A nanobody against a bacterial SnoaL-like protein

The starting design is a nanobody of 112 residues, modelled against a bacterial SnoaL-like domain-containing protein. All structures here are computed, and each effect on binding is a judgment drawn from a predicted interface rather than a measurement.

Target sequence: MTDTSPKAVVLRAMNLFDGSRAGTDRYLGMFAESAVWEFAPTAESPRWSRVEGKEAARALYYRVYDQRHGVSSTVHEVVAEGDSVVVAYTYSGTVSADVPGFPAGSRRNFECVNLYKVRDGLIVRCVQYTGSPVLAEPAEKGLP

Starting nanobody: EVQLVESGGGLVQAGGSLRLSCVASGIDIDGASMAWYRQPPGNERDWVATIRGGSTKYADSVKGRFTVSRDNAKNTLYLQMNSLEPEDTATYYCWDGFWDIWGQGTLVTVSS

Here is the predicted structure of the unmutated complex.
């Protein structure tokens, strides 16, 4: 029996996302056609950003993540109540081209919290809170 | 498509002025942290100016000569460049600080 609870839907969606275009399409397959994305203010964007509908979200995800590789997310906490699911996670990715403060090849960690709303087995709303990027410590070798 | 497109570059004599434009599509730049960078021939990309909300900051080398602004209705970022010097010769890039998106650049050449 496929678990269609909001928590299961969201965790399945998060496991699908890997920053590739194919992974983006699979991730968006967990969303309703009219789903809404909202991105909370940060130091780099001091206003809420809003994206409506899967077509607009696909264009944005493609543009942003085409400049990344090695994308992964590590889930730390999940809390669900009713149709709402909150996920705290670390997003990691390597930039493919220079970004200010982060030369090409830099691996960055973002500490994130997403609030999802799920209706009828599909995500209808995603609100993302994103911390400032920090350099990921490379897996060390060579050091005792 | 989501993109930033710079225009307005060209050849100008020292002491002259140019205005660069960066038109955003697929994202809303209202209030966002946007910046101009420049890459002189054979050199690294250097920060020029930032606008964040209504606040602006400038590199020391351009302060007083360059002004960054935005027109939210046109979803466009501007760089007004006055009193141009040969050292200002570079490809100028628009950058969105939230999405980490670059434009393709526009070349400015300042002749003596």
């Amino acid at each position: 029996m496929t678990d269609t609870s909001p928590k299961a839907v969201v965790l399945r969606a998060m496991n699908l996302f890997d920053g590739s275009r194919a992974g983006t399409d699979r991730y968006l397959g967990m969303f309703a056609e009219s789903a809404v994305w909202e991105f909370a203010p940060t130091a780099e964007s001091p206003r809420w950003s809003r994206v409506e509908g899967k077509e607009a979200a696909r264009a944005l995800y493609y543009r942003v993540y085409d400049q990344r590789h090695g994308v992964s997310s590590t889930v730390h906490e999940v809390v669900a109540e009713g149709d709402s699911v909150v996920v705290a996670y670390t997003y990691s990715g390597t930039v493919s081209a220079d970004v200010p403060g982060f030369p090409a090849g830099s691996r960055r960690n973002f500490e994130c919290v997403n609030l999802y709303k799920v209706r009828d087995g599909l995500i209808v709303r995603c609100v993302q809170y994103t911390g400032s990027p920090v350099l990921a410590e490379p897996a060390e070798k060579g050091l005792p | 498509e989501v993109q930033l497109v710079e225009s307005g570059g060209g050849l100008v004599q020292a002491g002259g002025s140019l205005r660069l434009s960066c038109v955003a599509s697929g994202i809303d730049i209202d209030g966002a942290s946007m910046a101009w960078y420049r890459q002189p021939p054979g050199n690294e990309r250097d920060w020029v100016a930032t606008i964040r909300g209504g606040s602006t900051k400038y590199a020391d080398s351009v302060k007083g000569r360059f002004t960054v602004s935005r027109d939210n209705a046109k979803n466009t970022l501007y760089l007004q460049m006055n009193s141009l010097e040969p050292e200002d010769t570079a490809t100028y890039y628009c950058w969105d600080g939230f999405w980490d998106i670059w434009g393709q650049g526009t070349l400015v050449t300042v002749s003596s």

Numbering runs sequentially along each chain, without an antibody scheme. The nanobody's CDR3 lies across the target, with Trp99 against the target's Phe39, Leu60 and Val64, and Asp100 paired with its Arg68 and Arg108. CDR1 and CDR2 meet the target loop running from Thr42 to Arg47. The framework joins in too: Val2 rests on a target helix, while Tyr37 and Trp102 lie against the target's Pro100.

Round 1. Serine goes in place of Ala32, a CDR1 residue that only grazes the target's Glu44, Ser45 and Pro46. The predicted effect is neutral, and the starting design stays. Serine brushes Glu44 and Ser45, apparently without finding a partner for its hydroxyl.

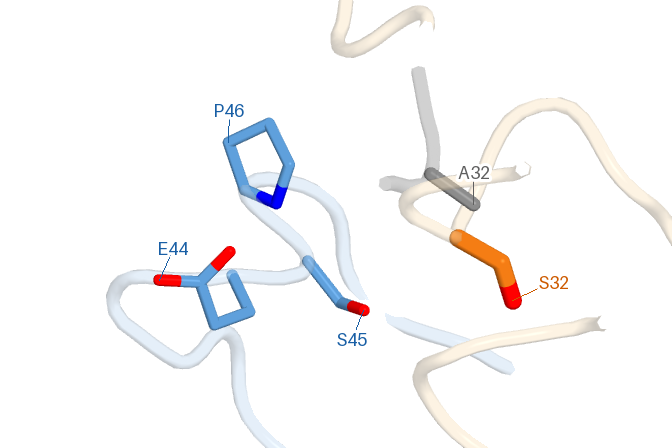
Serine in place of Ala32 near the target's Glu44, Ser45 and Pro46, with the old side chain gray, the new one orange and target residues blue. The close-ups each come from a single predicted structure, whose polar contacts are dashed; a bond that most other predictions lack is treated as absent in the text.

Round 2. Next comes glutamate in place of Asp30, which rests against the target's Arg47 and hydrogen-bonds to it through the backbone. Predicted binding is essentially unchanged, so aspartate remains. Glutamate trades the backbone bond for a salt bridge to Arg47, perhaps an even exchange.

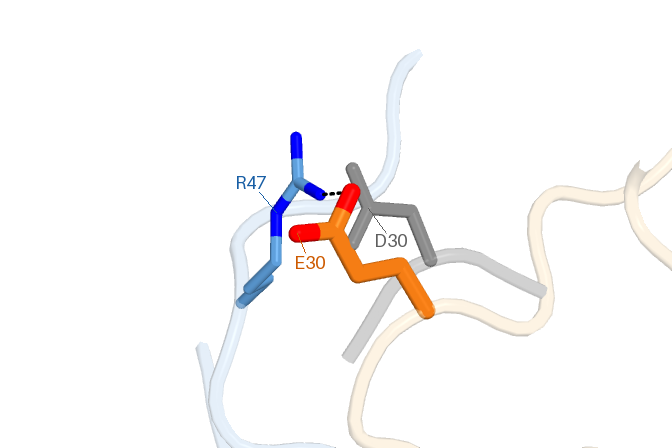
Glutamate in place of Asp30, beside the target's Arg47.

Round 3. The mutation is methionine in place of Trp95, a CDR3 residue lying against the target's Pro100. Its predicted effect is negative, and tryptophan stays. Methionine meets the target's Val99 instead, while the nanobody's Val2 loses packing on Ala59 and Arg63, and its Phe98 leaves Phe39. A broad ring against proline probably helps seat the whole nanobody.

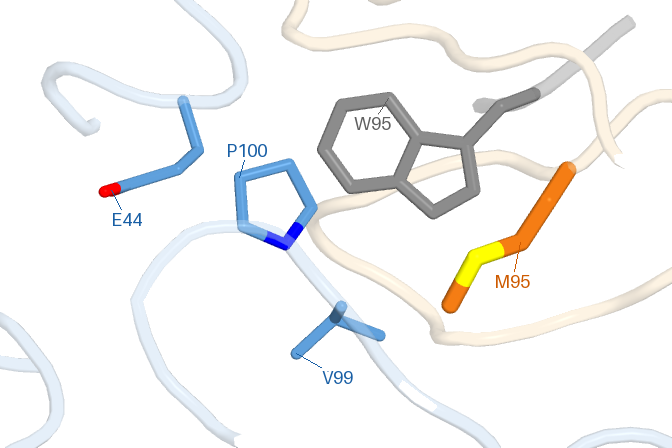
Methionine in place of Trp95, with the target's Glu44, Val99 and Pro100.

Round 4. CDR1 receives valine in place of Ile27, which skims the target's Leu60, and tyrosine in place of Asp30, the partner of its Arg47. The pair is neutral in prediction and is not kept. Valine still skims Leu60, tyrosine lies against Arg47 without the backbone bond, and the nanobody's Ala32 settles onto Ser45. This edge of the interface seems tolerant.

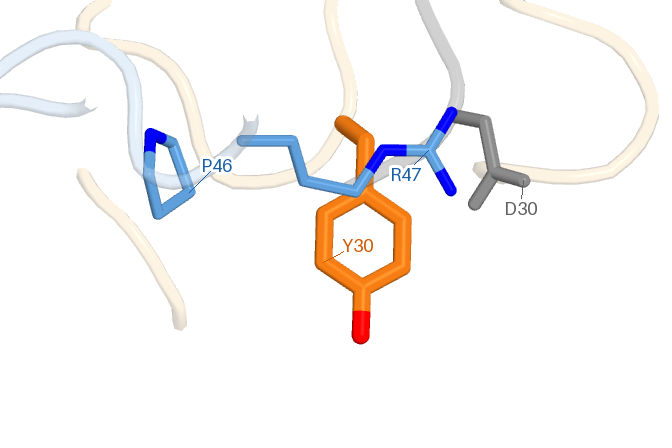
Tyrosine in place of Asp30, with the target's Pro46 and Arg47.

Round 5. This round puts alanine in place of Ser33 and phenylalanine in place of Trp99. Ser33 touches the target's Glu44 and shares a backbone-to-backbone hydrogen bond with it, while Trp99 covers the target's Phe39, Leu60 and Val64. The predicted effect is negative, and both are dropped. Those contacts survive, and hydrogen bonds to the target's Gln67 and Arg68 appear, but Val2 again loses packing on the helix. The smaller ring may fill the hydrophobic patch less well, though alanine could share the blame.

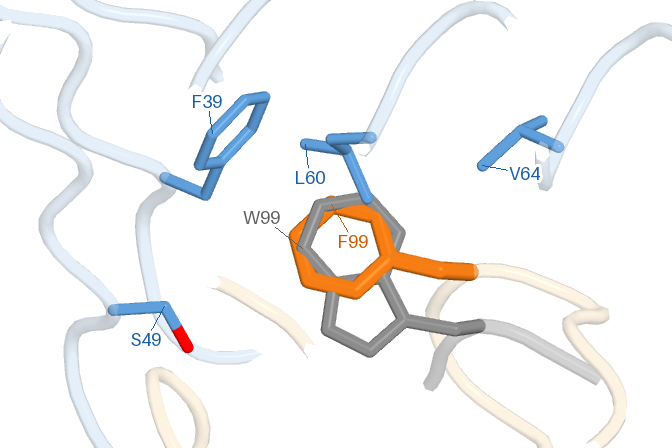
Phenylalanine in place of Trp99, among the target's Phe39, Ser49, Leu60 and Val64.

Round 6. Glutamate is tried in place of Asp28, which grazes the target's Arg47, along with lysine in place of Ser33, the partner of its Glu44. The predicted effect is negligible, so neither is adopted. The new glutamate makes no lasting contact. Lysine keeps the backbone bond but forms no salt bridge with Glu44, so its charge seems to go unused.

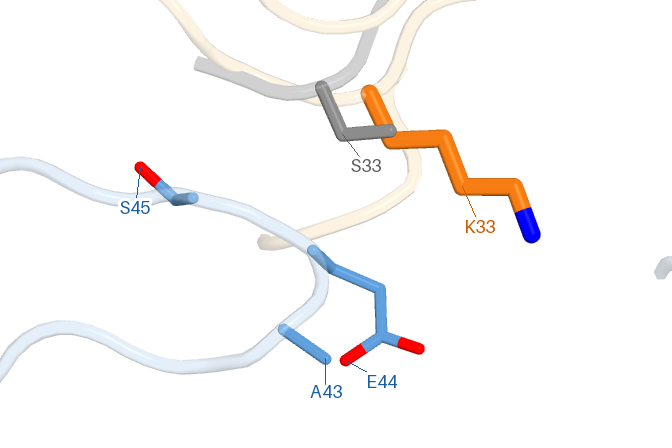
Lysine in place of Ser33, with the target's Ala43, Glu44 and Ser45.

Round 7. Proline goes in place of Ile101, a CDR3 residue leaning on the target's Arg63. The predicted effect is strongly negative, and isoleucine stays. The variant cannot be placed reliably on the target, so there are no new contacts to read. Proline restricts the backbone and lacks an amide hydrogen, which may distort a stretch whose flanking residues both hydrogen-bond to the target through their backbones.

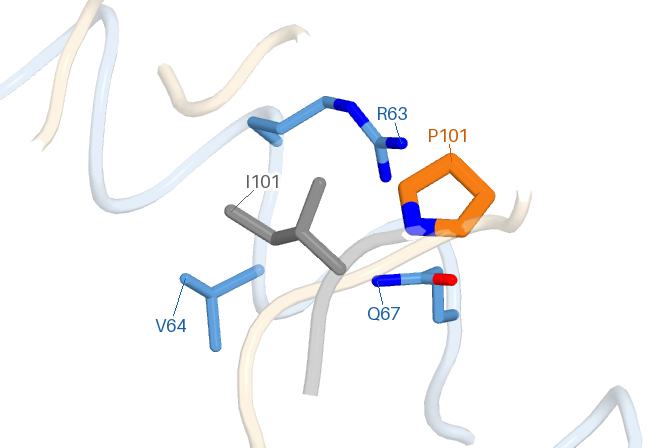
Proline in place of Ile101, laid onto the earlier design's pose near the target's Arg63, Val64 and Gln67.

Round 8. Here the mutation is glutamate in place of Asp100, which forms salt bridges with the target's Arg68 and Arg108, touches its Val99 and makes a backbone bond to its Gln67. The predicted effect is positive, making this the best design so far. Glutamate keeps both bridges and the backbone bond, though not the packing on Val99. Its extra methylene may let it reach the arginines with less strain.

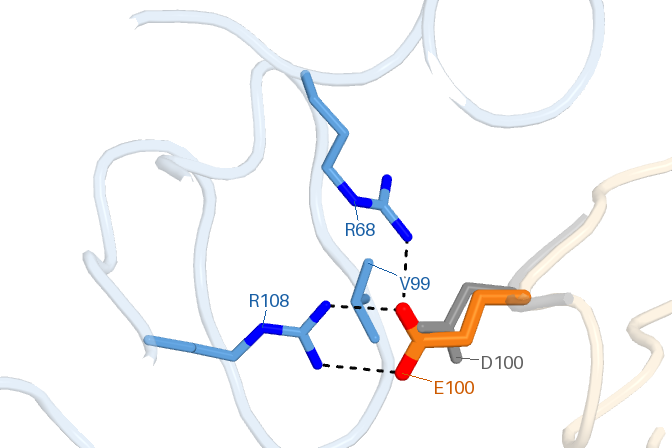
Glutamate in place of Asp100, with the target's Arg68, Val99 and Arg108.

Round 9. Tyrosine goes in place of Gly97, which grazes the target's Glu44, and aspartate in place of Glu100, the partner of the two arginines. Together they have a negative predicted effect and are discarded. Tyrosine presses on Glu44 and the nanobody's Phe98 reaches the target's Thr130, but aspartate loses both salt bridges. Since aspartate makes those bridges in the starting design, the bulky tyrosine may be shifting CDR3.

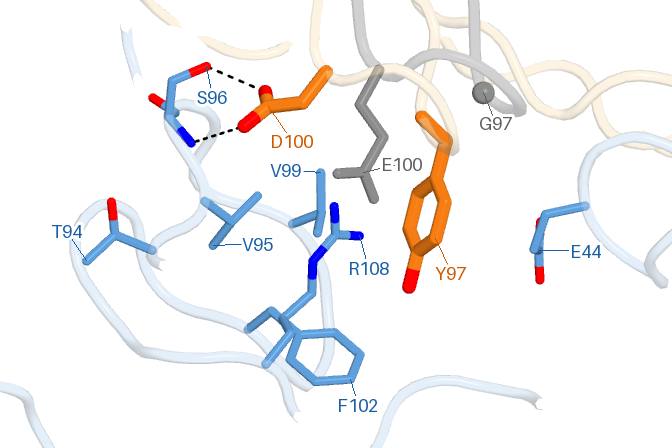
Aspartate in place of Glu100 and tyrosine in place of Gly97, with target residues including Glu44, Val99 and Arg108.

Round 10. CDR3 takes leucine in place of Gly97, near the target's Glu44, and tyrosine in place of Phe98, which contacts its Phe39, Thr42 and Ser45. The prediction hardly moves, and the best design so far stands. Both new residues lie against Glu44, and tyrosine keeps Thr42 and Ser45 but leaves Phe39. Gains and losses may cancel.

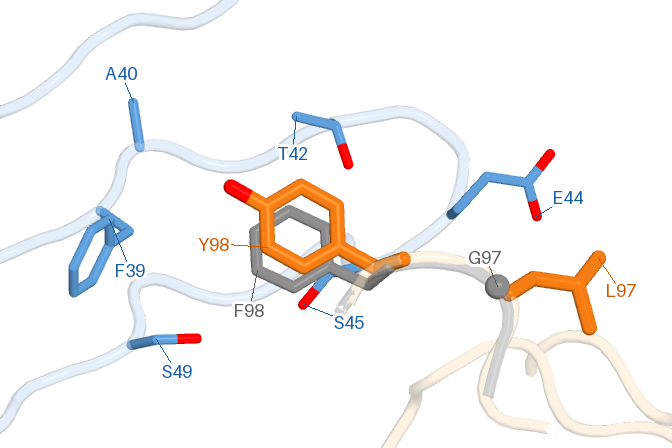
Tyrosine in place of Phe98 and leucine in place of Gly97, with target residues including Phe39, Thr42, Glu44 and Ser45.

Round 11. The mutations are phenylalanine in place of Asp30, which now forms a salt bridge with the target's Arg47, and isoleucine in place of Glu100, which bridges its Arg68 and Arg108. The predicted effect is strongly negative, so both acids stay. Phenylalanine still touches Arg47 and isoleucine meets the target's Val99, but the salt bridges are gone. Position 30 tolerates an aromatic in round 4, so losing the charge at 100 is the likelier cause.

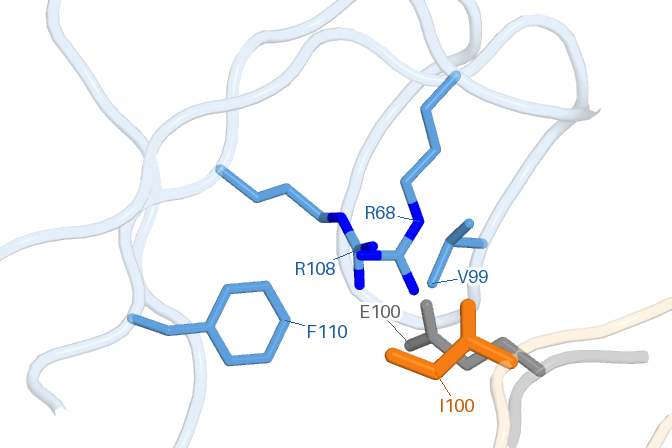
Isoleucine in place of Glu100, with the target's Arg68, Val99, Arg108 and Phe110.

Round 12. Serine in place of Ala32 is tried again, now alongside Glu100, with the alanine still grazing the target's Glu44, Ser45 and Pro46. This time the predicted effect is positive, and Ser32 joins the best design so far. Serine only brushes Glu44 and Ser45, as in round 1, so the contacts do not explain the gain. A mutation's value can evidently depend on its background.

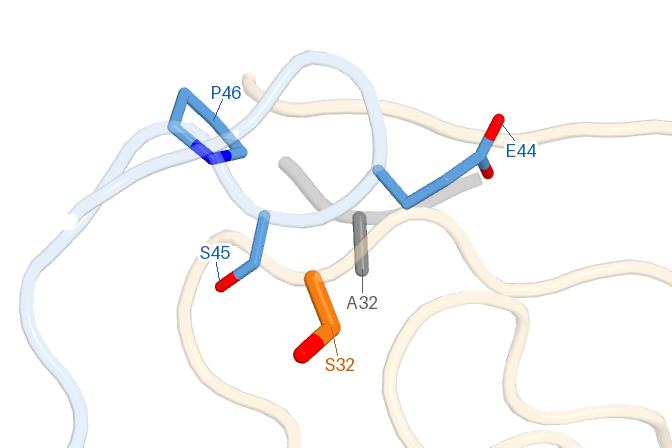
Serine in place of Ala32, beside the target's Glu44, Ser45 and Pro46.

Round 13. Tryptophan goes in place of Phe98, which now touches the target's Phe39, Thr42, Glu44 and Ser45. The effect on predicted binding is negative, and phenylalanine remains. Tryptophan keeps the loop contacts and reaches the target's Thr130 but leaves Phe39. The double ring may be too bulky for this rather polar site.

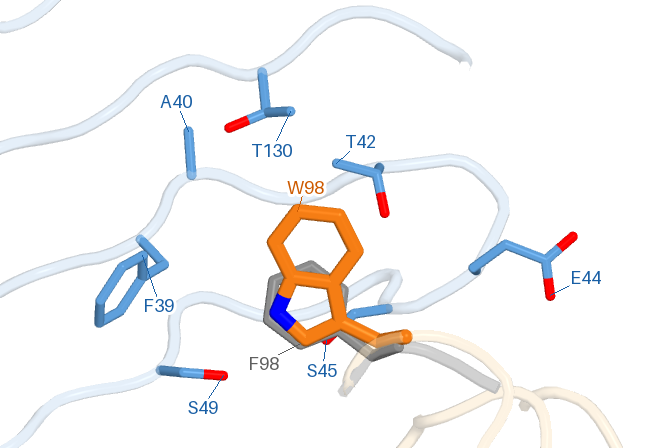
Tryptophan in place of Phe98, with target residues including Phe39, Thr42, Glu44, Ser45 and Thr130.

Round 14. Two neighbors of the target's Glu44 change, with histidine in place of Ser33, its backbone partner, and arginine in place of Gly97, which grazes it. The predicted effect is negative, and neither is carried forward. Histidine adds a hydrogen bond to Glu44 and arginine a salt bridge. However, the nanobody's Phe98 leaves Phe39, and its Trp102 loses a hydrogen bond to the backbone of the target's Asp98. Crowding around Glu44 may pull CDR3 out of position.

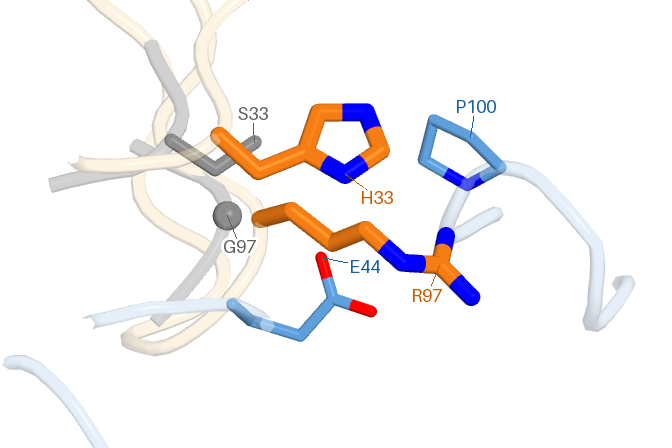
Histidine in place of Ser33 and arginine in place of Gly97, with the target's Glu44 and Pro100.

Round 15. Arginine goes in place of Ser33, still paired with the target's Glu44, and glutamine in place of Phe98, which touches its Phe39, Thr42, Glu44 and Ser45. The pair has a positive predicted effect and is kept. Arginine retains the backbone bond and adds a salt bridge to Glu44. Glutamine hydrogen-bonds to the target's Ser45 and Ser49, and the nanobody's Ser32 now bonds to Ser45 too. This polar network seems to suit the site, though neither mutation can be credited alone.

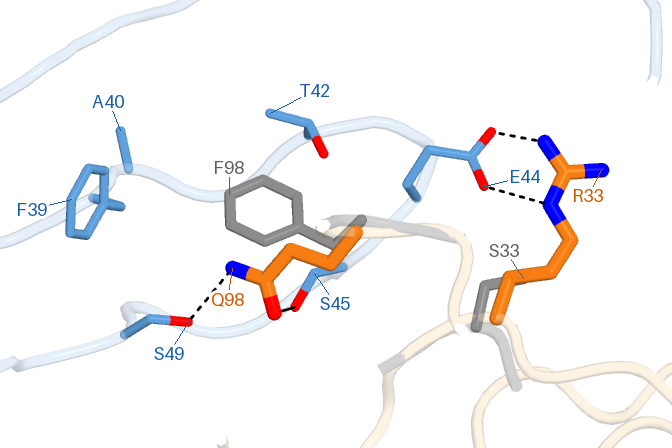
Glutamine in place of Phe98 and arginine in place of Ser33, with target residues including Phe39, Glu44, Ser45 and Ser49.

The best design overall carries Ser32, Arg33, Gln98 and Glu100. It is predicted to bind far better than the starting design, and its interface is modelled with confidence.

Final nanobody: EVQLVESGGGLVQAGGSLRLSCVASGIDIDGSRMAWYRQPPGNERDWVATIRGGSTKYADSVKGRFTVSRDNAKNTLYLQMNSLEPEDTATYYCWDGQWEIWGQGTLVTVSS

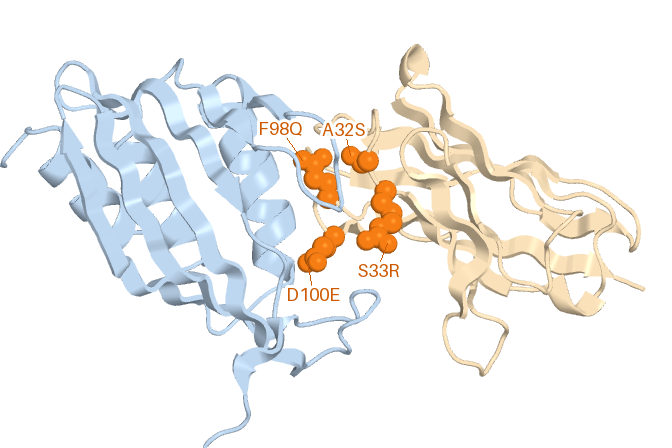
The final complex, with the target pale blue, the nanobody pale orange and the side chains that differ from the start as orange spheres.

For this target, the predictions favor a CDR3 with an acid at 100, preferably glutamate, facing the target's Arg68 and Arg108. They favor tryptophan at 95 against the target's Pro100, and probably at 99 on the patch formed by its Phe39, Leu60 and Val64. Framework residues Val2, Tyr37 and Trp102 support this arrangement. Around the target's Glu44, Ser45 and Ser49, they favor polar partners: serine at 32, with arginine at 33 and glutamine at 98 as a pair. Position 30 appears forgiving.

The predictions argue against proline at 101, tryptophan at 98 and, most likely, a hydrophobic residue at 100. Glycine is the safer choice at 97, since no design with a larger residue there improves, even when it gains contacts.